User: The target is a DUF4178 domain-containing protein from Cyanophyceae.

Target sequence: MAHSFLIEAGYWHVTGYWLKPNLAPILLEGGIKIDWKRANWFKLTTSLTCDDETRTEIIYQYRGNLNYEAKHYTYVAQHSLLGNIEGEGRLGQQSIIQYYWFIGTGSKHKGLDTYVCLDQNTYYLTSNILDGHSIKQTIEATLRR

Starting minibinder: MLSEEEIEKKFDKYTDLFFKYEDEIPDEIKKVFAKLLLAIIKGDKEKIIESFDILSKFFKDLE

The predicted pose of the binder on its target:
Amino acid sequence: MAHSFLIEAGYWHVTGYWLKPNLAPILLEGGIKIDWKRANWFKLTTSLTCDDETRTEIIYQYRGNLNYEAKHYTYVAQHSLLGNIEGEGRLGQQSIIQYYWFIGTGSKHKGLDTYVCLDQNTYYLTSNILDGHSIKQTIEATLRR
Amino acid sequence: MLSEEEIEKKFDKYTDLFFKYEDEIPDEIKKVFAKLLLAIIKGDKEKIIESFDILSKFFKDLE
Repeated sequence: MAHSFLIEAGYWHVTGYWLKPNLAPILLEGGIKIDWKRANWFKLTTSLTCDDETRTEIIYQYRGNLNYEAKHYTYVAQHSLLGNIEGEGRLGQQSIIQYYWFIGTGSKHKGLDTYVCLDQNTYYLTSNILDGHSIKQTIEATLRR
Repeated sequence: MLSEEEIEKKFDKYTDLFFKYEDEIPDEIKKVFAKLLLAIIKGDKEKIIESFDILSKFFKDLE
């Protein structure tokens, strides 16, 4: 299957939920912009607004390199809440799977994101932050263009 | 009125500035940046122009 998300430049609308253990889901909405300025190099900018009491904003940018033959990419990111991140991703047949970790903070948290292609204009995202043996938080969202 | 190409160029400019000066960005400006991307996606031209004006004024002194 040919992917559209990440692989094609453009904009995606994000709607979904921020999930924490034993708490009601928090609505979120935002967007993603994907740029391909040089062959094999992408930049992805995300902003999300959460419908919590403080109206939390989550803003981050990935910059990465995709190896099309290996269906594998690596990236670094700047995240407004989490700081600097390093990660990698794999292009599967119907999904994009992304694994990442935090740089220079002493944090041992890890992240695992799965983007499942529903059609050319729609992906379903689960994004999970892991804290040792626990899922600290999850975002589940629909991405539409 | 701004074209889609002009909007994209300005968004890229302020994205680069946002992450270049990230430690100096007050919460009010982070909110404006977050609203901007969503306004672009929704085609809300009034909010796009308002957001660009605010960002322009803020980053003018940091460049």

All structures and binding outcomes here are computed predictions, not measurements.

The first mutant is E to S at position 8, in the binder's first helix. E8 forms a salt bridge with target K33 but sits near the negative D35. What happens?

Reply: It ranks about the same, so the starting design stays. S8 hydrogen-bonds to K33. Losing the salt bridge may offset any relief from the repulsion with D35.

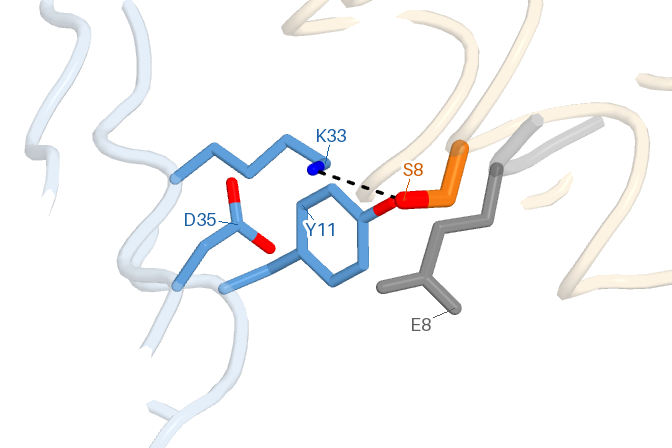
E to S at position 8 near target K33 and D35, with the old side chain gray, the new one orange and target residues blue. Here and below, any dashes link polar atoms that lie close in one sampled model; the text follows the consensus of the predictions, so the two can differ.

User: Binder F11 also lies against target K33. What about F to T at position 11?

Reply: The mutant ranks far lower, and no reliable bound arrangement emerges. The phenylalanine ring probably covers the hydrocarbon part of the lysine in a way that short threonine cannot.

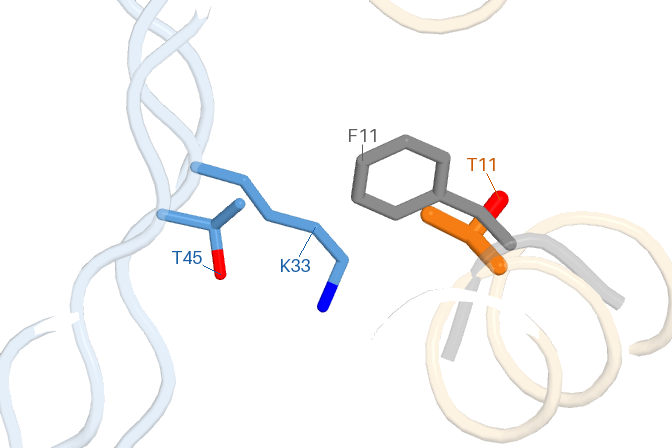
F to T at position 11, with target K33 and T45.

User: Binder D12 makes salt bridges to target K33 and K37, close to D35. How does D to V at position 12 fare?

Reply: Predicted affinity is much lower. V12 only grazes target K43, and binder T15 loses its packing against target T45. A nonpolar side chain seems poorly suited to this lysine-rich patch.

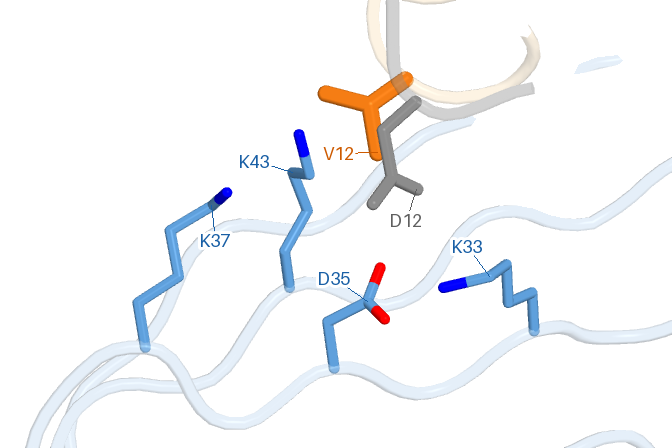
D to V at position 12, with target K33, D35, K37 and K43.

User: Next is F to M at position 19. Binder F19 rests on target I59, Y60, Q61 and Q78, and its backbone hydrogen-bonds to Q78.

Reply: The modelled interaction gets weaker. M19 keeps Y60 and Q61 but loses I59 and Q78. Methionine is hydrophobic too, but a flexible chain probably covers these strands less well than a flat ring.

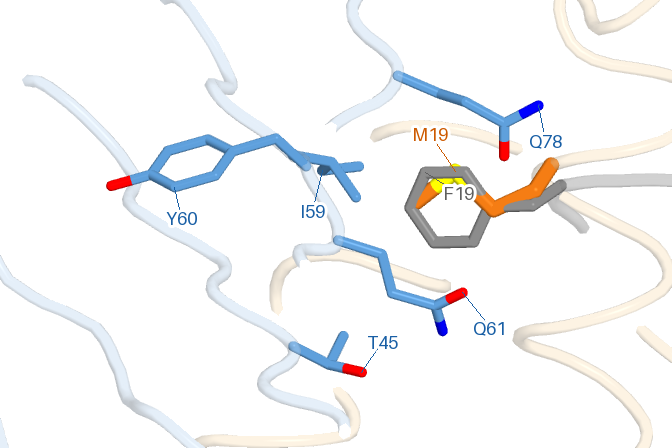
F to M at position 19, with target I59, Y60, Q61 and Q78.

User: And F to T at position 19, replacing that same ring?

Reply: This one ranks far lower. T19 hardly reaches target Q61 and R63. The trend from phenylalanine through methionine to threonine suggests that this position needs a broad nonpolar surface.

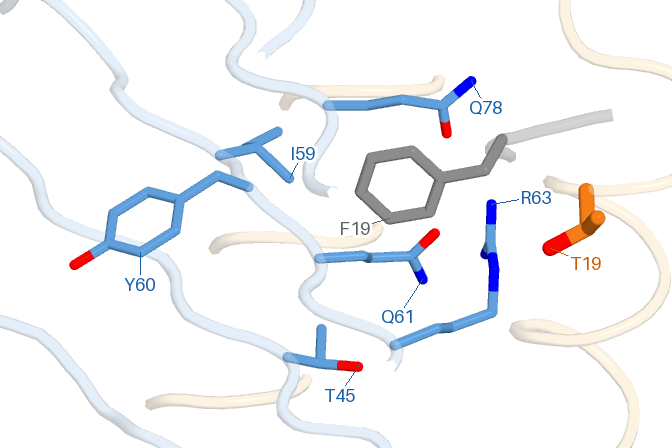
F to T at position 19, with target I59, Y60, Q61, R63 and Q78.

User: In the binder's second helix, L38 sits against target E29 and G30. What does L to Q at position 38 do?

Reply: It makes the modelled interaction much weaker. Q38 touches only G30, and binder D16 loses its salt bridge to target K43. Glycine leaves the strand's backbone exposed, and leucine likely covers it better than a polar amide does.

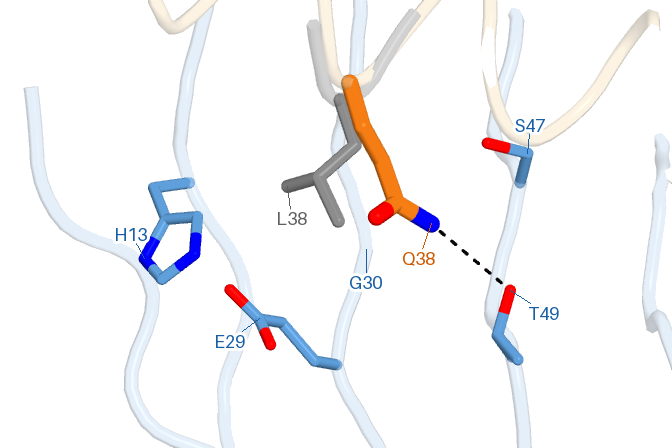
L to Q at position 38, with target E29 and G30.

User: Binder I41 nestles against target Y11, H13 and G31. How about I to F at position 41?

Reply: The ranking falls sharply, and the binder cannot be placed with confidence. The ring may be too bulky for the space beside Y11 and H13.

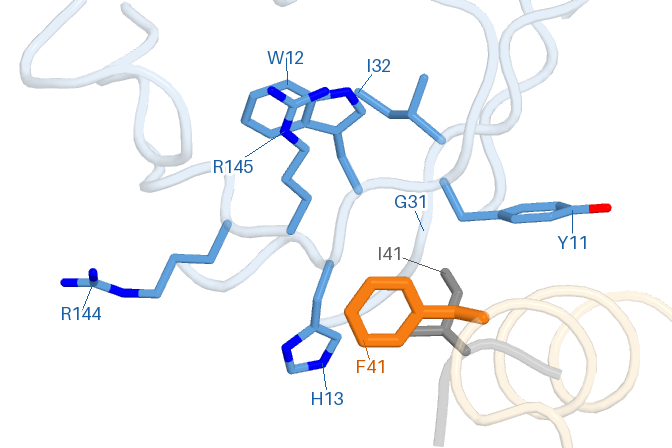
I to F at position 41, with target Y11, H13 and G31.

User: Binder A34 touches target E57, and its backbone hydrogen-bonds to S47. What comes of A to I at position 34?

Reply: Much lower predicted affinity. I34 presses against S47 and E57, but the backbone hydrogen bond is gone. Added nonpolar bulk probably holds the helix away from these polar residues while offering them no partner.

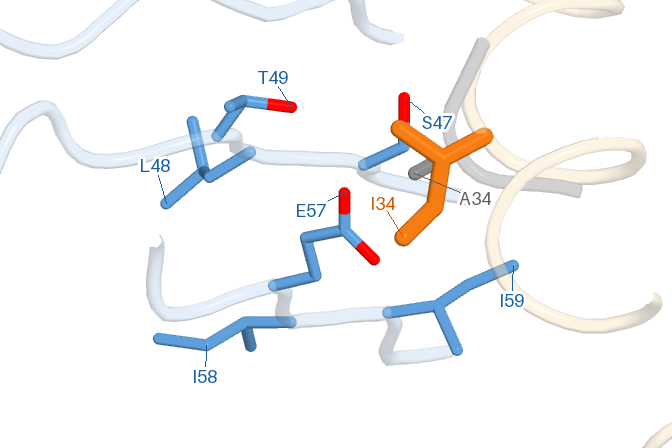
A to I at position 34, with target S47, T49 and E57.

User: What about I to M at position 41, replacing the isoleucine that meets target Y11, H13 and G31?

Reply: The mutant ranks far lower. M41 keeps those neighbors and adds W12, while binder E8 and D16 lose their salt bridges to target K33 and K43. The local contacts don't explain the drop, though both replacements here suggest that isoleucine's compact, branched shape matters.

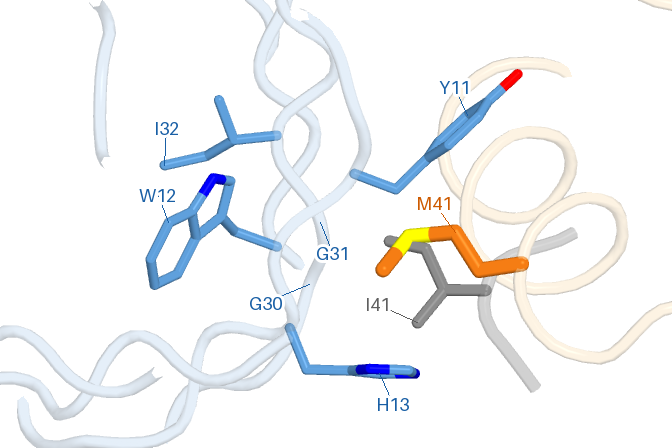
I to M at position 41, with target Y11, W12, H13 and G31.

User: Now D to N at position 12, where the binder's aspartate pairs with target K33 and K37.

Reply: Predicted affinity is lower, though it falls less than with valine. N12 hydrogen-bonds to K33 but cannot form salt bridges. Polarity seems to preserve part of the interaction, and the negative charge appears worth keeping despite the nearby target D35.

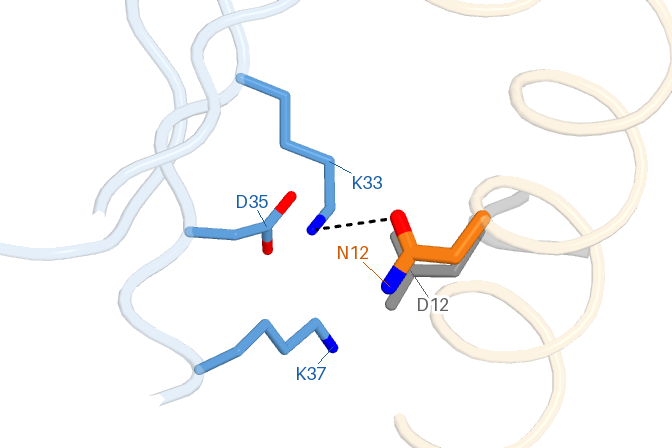
D to N at position 12, with target K33, D35 and K37.

User: How does A to T at position 34 do? The alanine has that contact with target E57 and the backbone bond to S47.

Reply: It ranks higher and becomes the best design so far. T34 keeps the backbone bond, packs against target S47, L48 and T49, and adds hydrogen bonds to S47, T49, E57 and the backbone of L48. Threonine branches like isoleucine, but it is smaller and carries a hydroxyl, which likely lets it join this polar cluster. Elsewhere, binder D12 now pairs with target K43, and D16 shifts from K43 to R63.

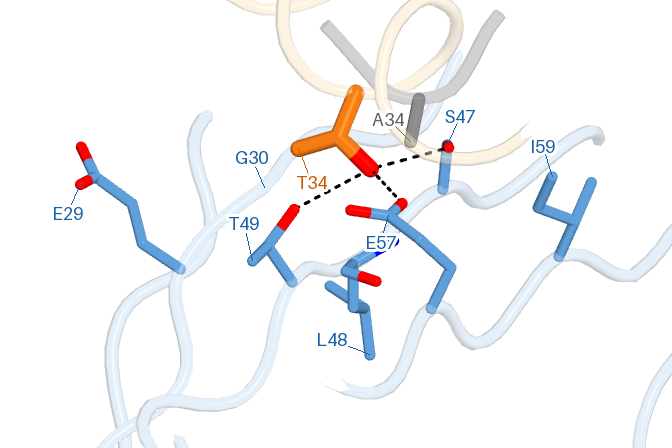
A to T at position 34, with target S47, L48, T49 and E57.

User: With T34 in place, the next replacement is T to G at position 15. Binder T15 lies against target T45.

Reply: The modelled interaction gets weaker. G15 only brushes target Q61, and binder T34 loses its backbone bond to target S47 and its bond to the backbone of L48. Removing the side chain probably leaves a gap, and glycine may also loosen the helix.

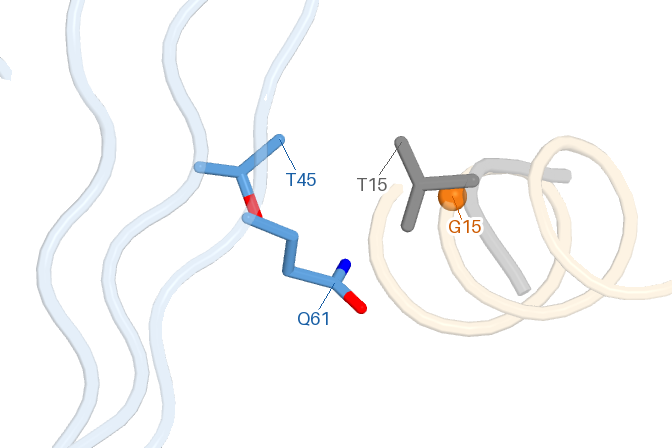
T to G at position 15, with target T45 and Q61.

User: What about T to Y at position 34, where the binder's threonine hydrogen-bonds to target S47, L48, T49 and E57?

Reply: It ranks far below the best design so far. Y34 lies against E57 and I59, and those hydrogen bonds vanish. Tyrosine also has a hydroxyl, but at the far end of a ring that is probably too large for the site.

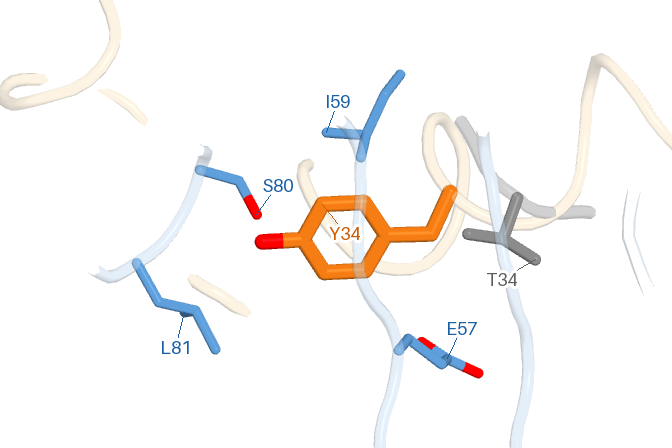
T to Y at position 34, with target E57 and I59 and the old binder laid onto the new pose.

User: Next, L to E at position 38, again replacing the leucine on target E29 and G30.

Reply: The ranking is far lower, with no dependable model of the complex. As with glutamine, the nonpolar cover is lost, and the new negative charge would probably repel E29 as well.

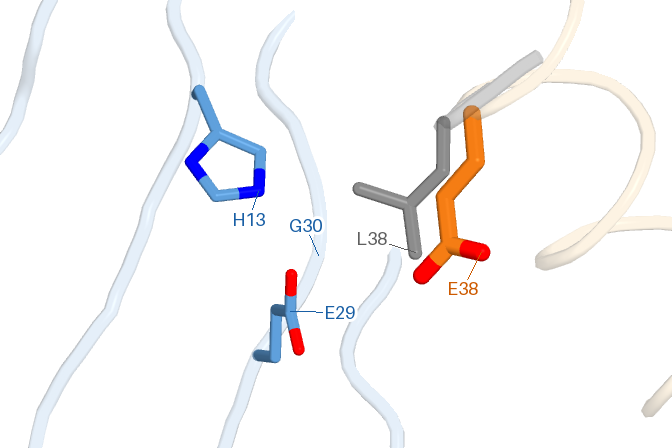
L to E at position 38, with target E29 and G30.

User: What does E to S at position 8 do in the design carrying T34? Here E8 touches target K33 without a salt bridge and is still near D35.

Reply: Predicted affinity is higher, making this the best design so far. S8 hydrogen-bonds to K33, and binder D16 regains its salt bridge to target K43. This replacement made little difference in the starting design, but now there is no salt bridge to give up, so removing the repulsion may be a net gain.

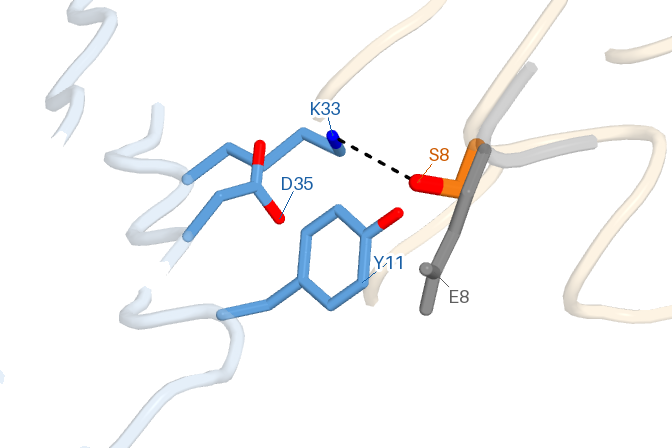
E to S at position 8, with target Y11, K33 and D35.

User: Keeping S8 and T34, what about K to R at position 31? Binder K31 leans on target E57.

Reply: That mutant ranks lower. R31 still touches E57 but comes close to the positive target R55, and binder T15 loses its contacts with target T45 and Q61. Arginine's longer reach likely brings repulsion that lysine avoids.

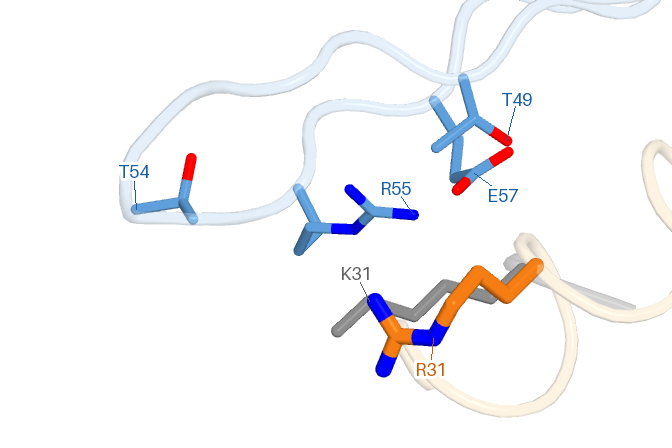
K to R at position 31, with target R55 and E57.

User: Which design is best overall, and what does this target want from a binder?

Reply: The best carries A to T at position 34 and E to S at position 8. It ranks higher than the start, and its interface is predicted with confidence.

Final sequence: MLSEEEISKKFDKYTDLFFKYEDEIPDEIKKVFTKLLLAIIKGDKEKIIESFDILSKFFKDLE

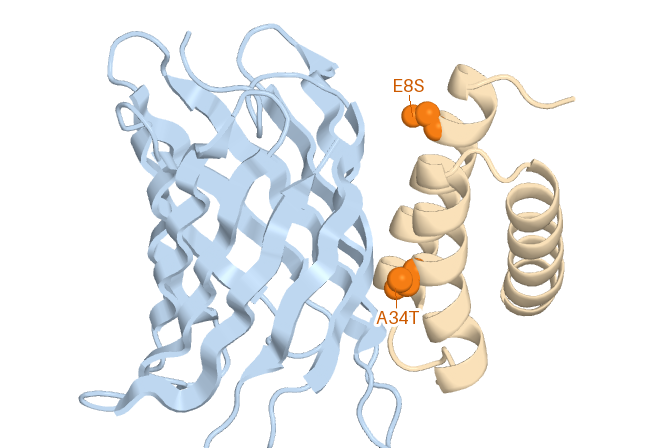
The final complex, with the target pale blue, the binder pale orange and the side chains changed from the start as orange spheres.

The predictions favor two helices lying across the target's strands with closely fitted nonpolar side chains: F11 on target K33 and T45, F19 on I59 through Q61 and Q78, L38 on E29 and G30, and I41 on Y11 and H13.

Among the polar positions, they favor a small hydroxyl-bearing residue at 34, threonine, facing target S47, T49 and E57. Position 12 does best with a negative charge for the target's lysines, and position 15 with threonine against target T45. Once T34 is present, neutral serine suits position 8, near target D35.

They disfavor giving up the rings at 11 and 19, polar residues at 38, longer or bulkier ones at 41, large ones at 34, glycine at 15, and arginine at 31 beside target R55.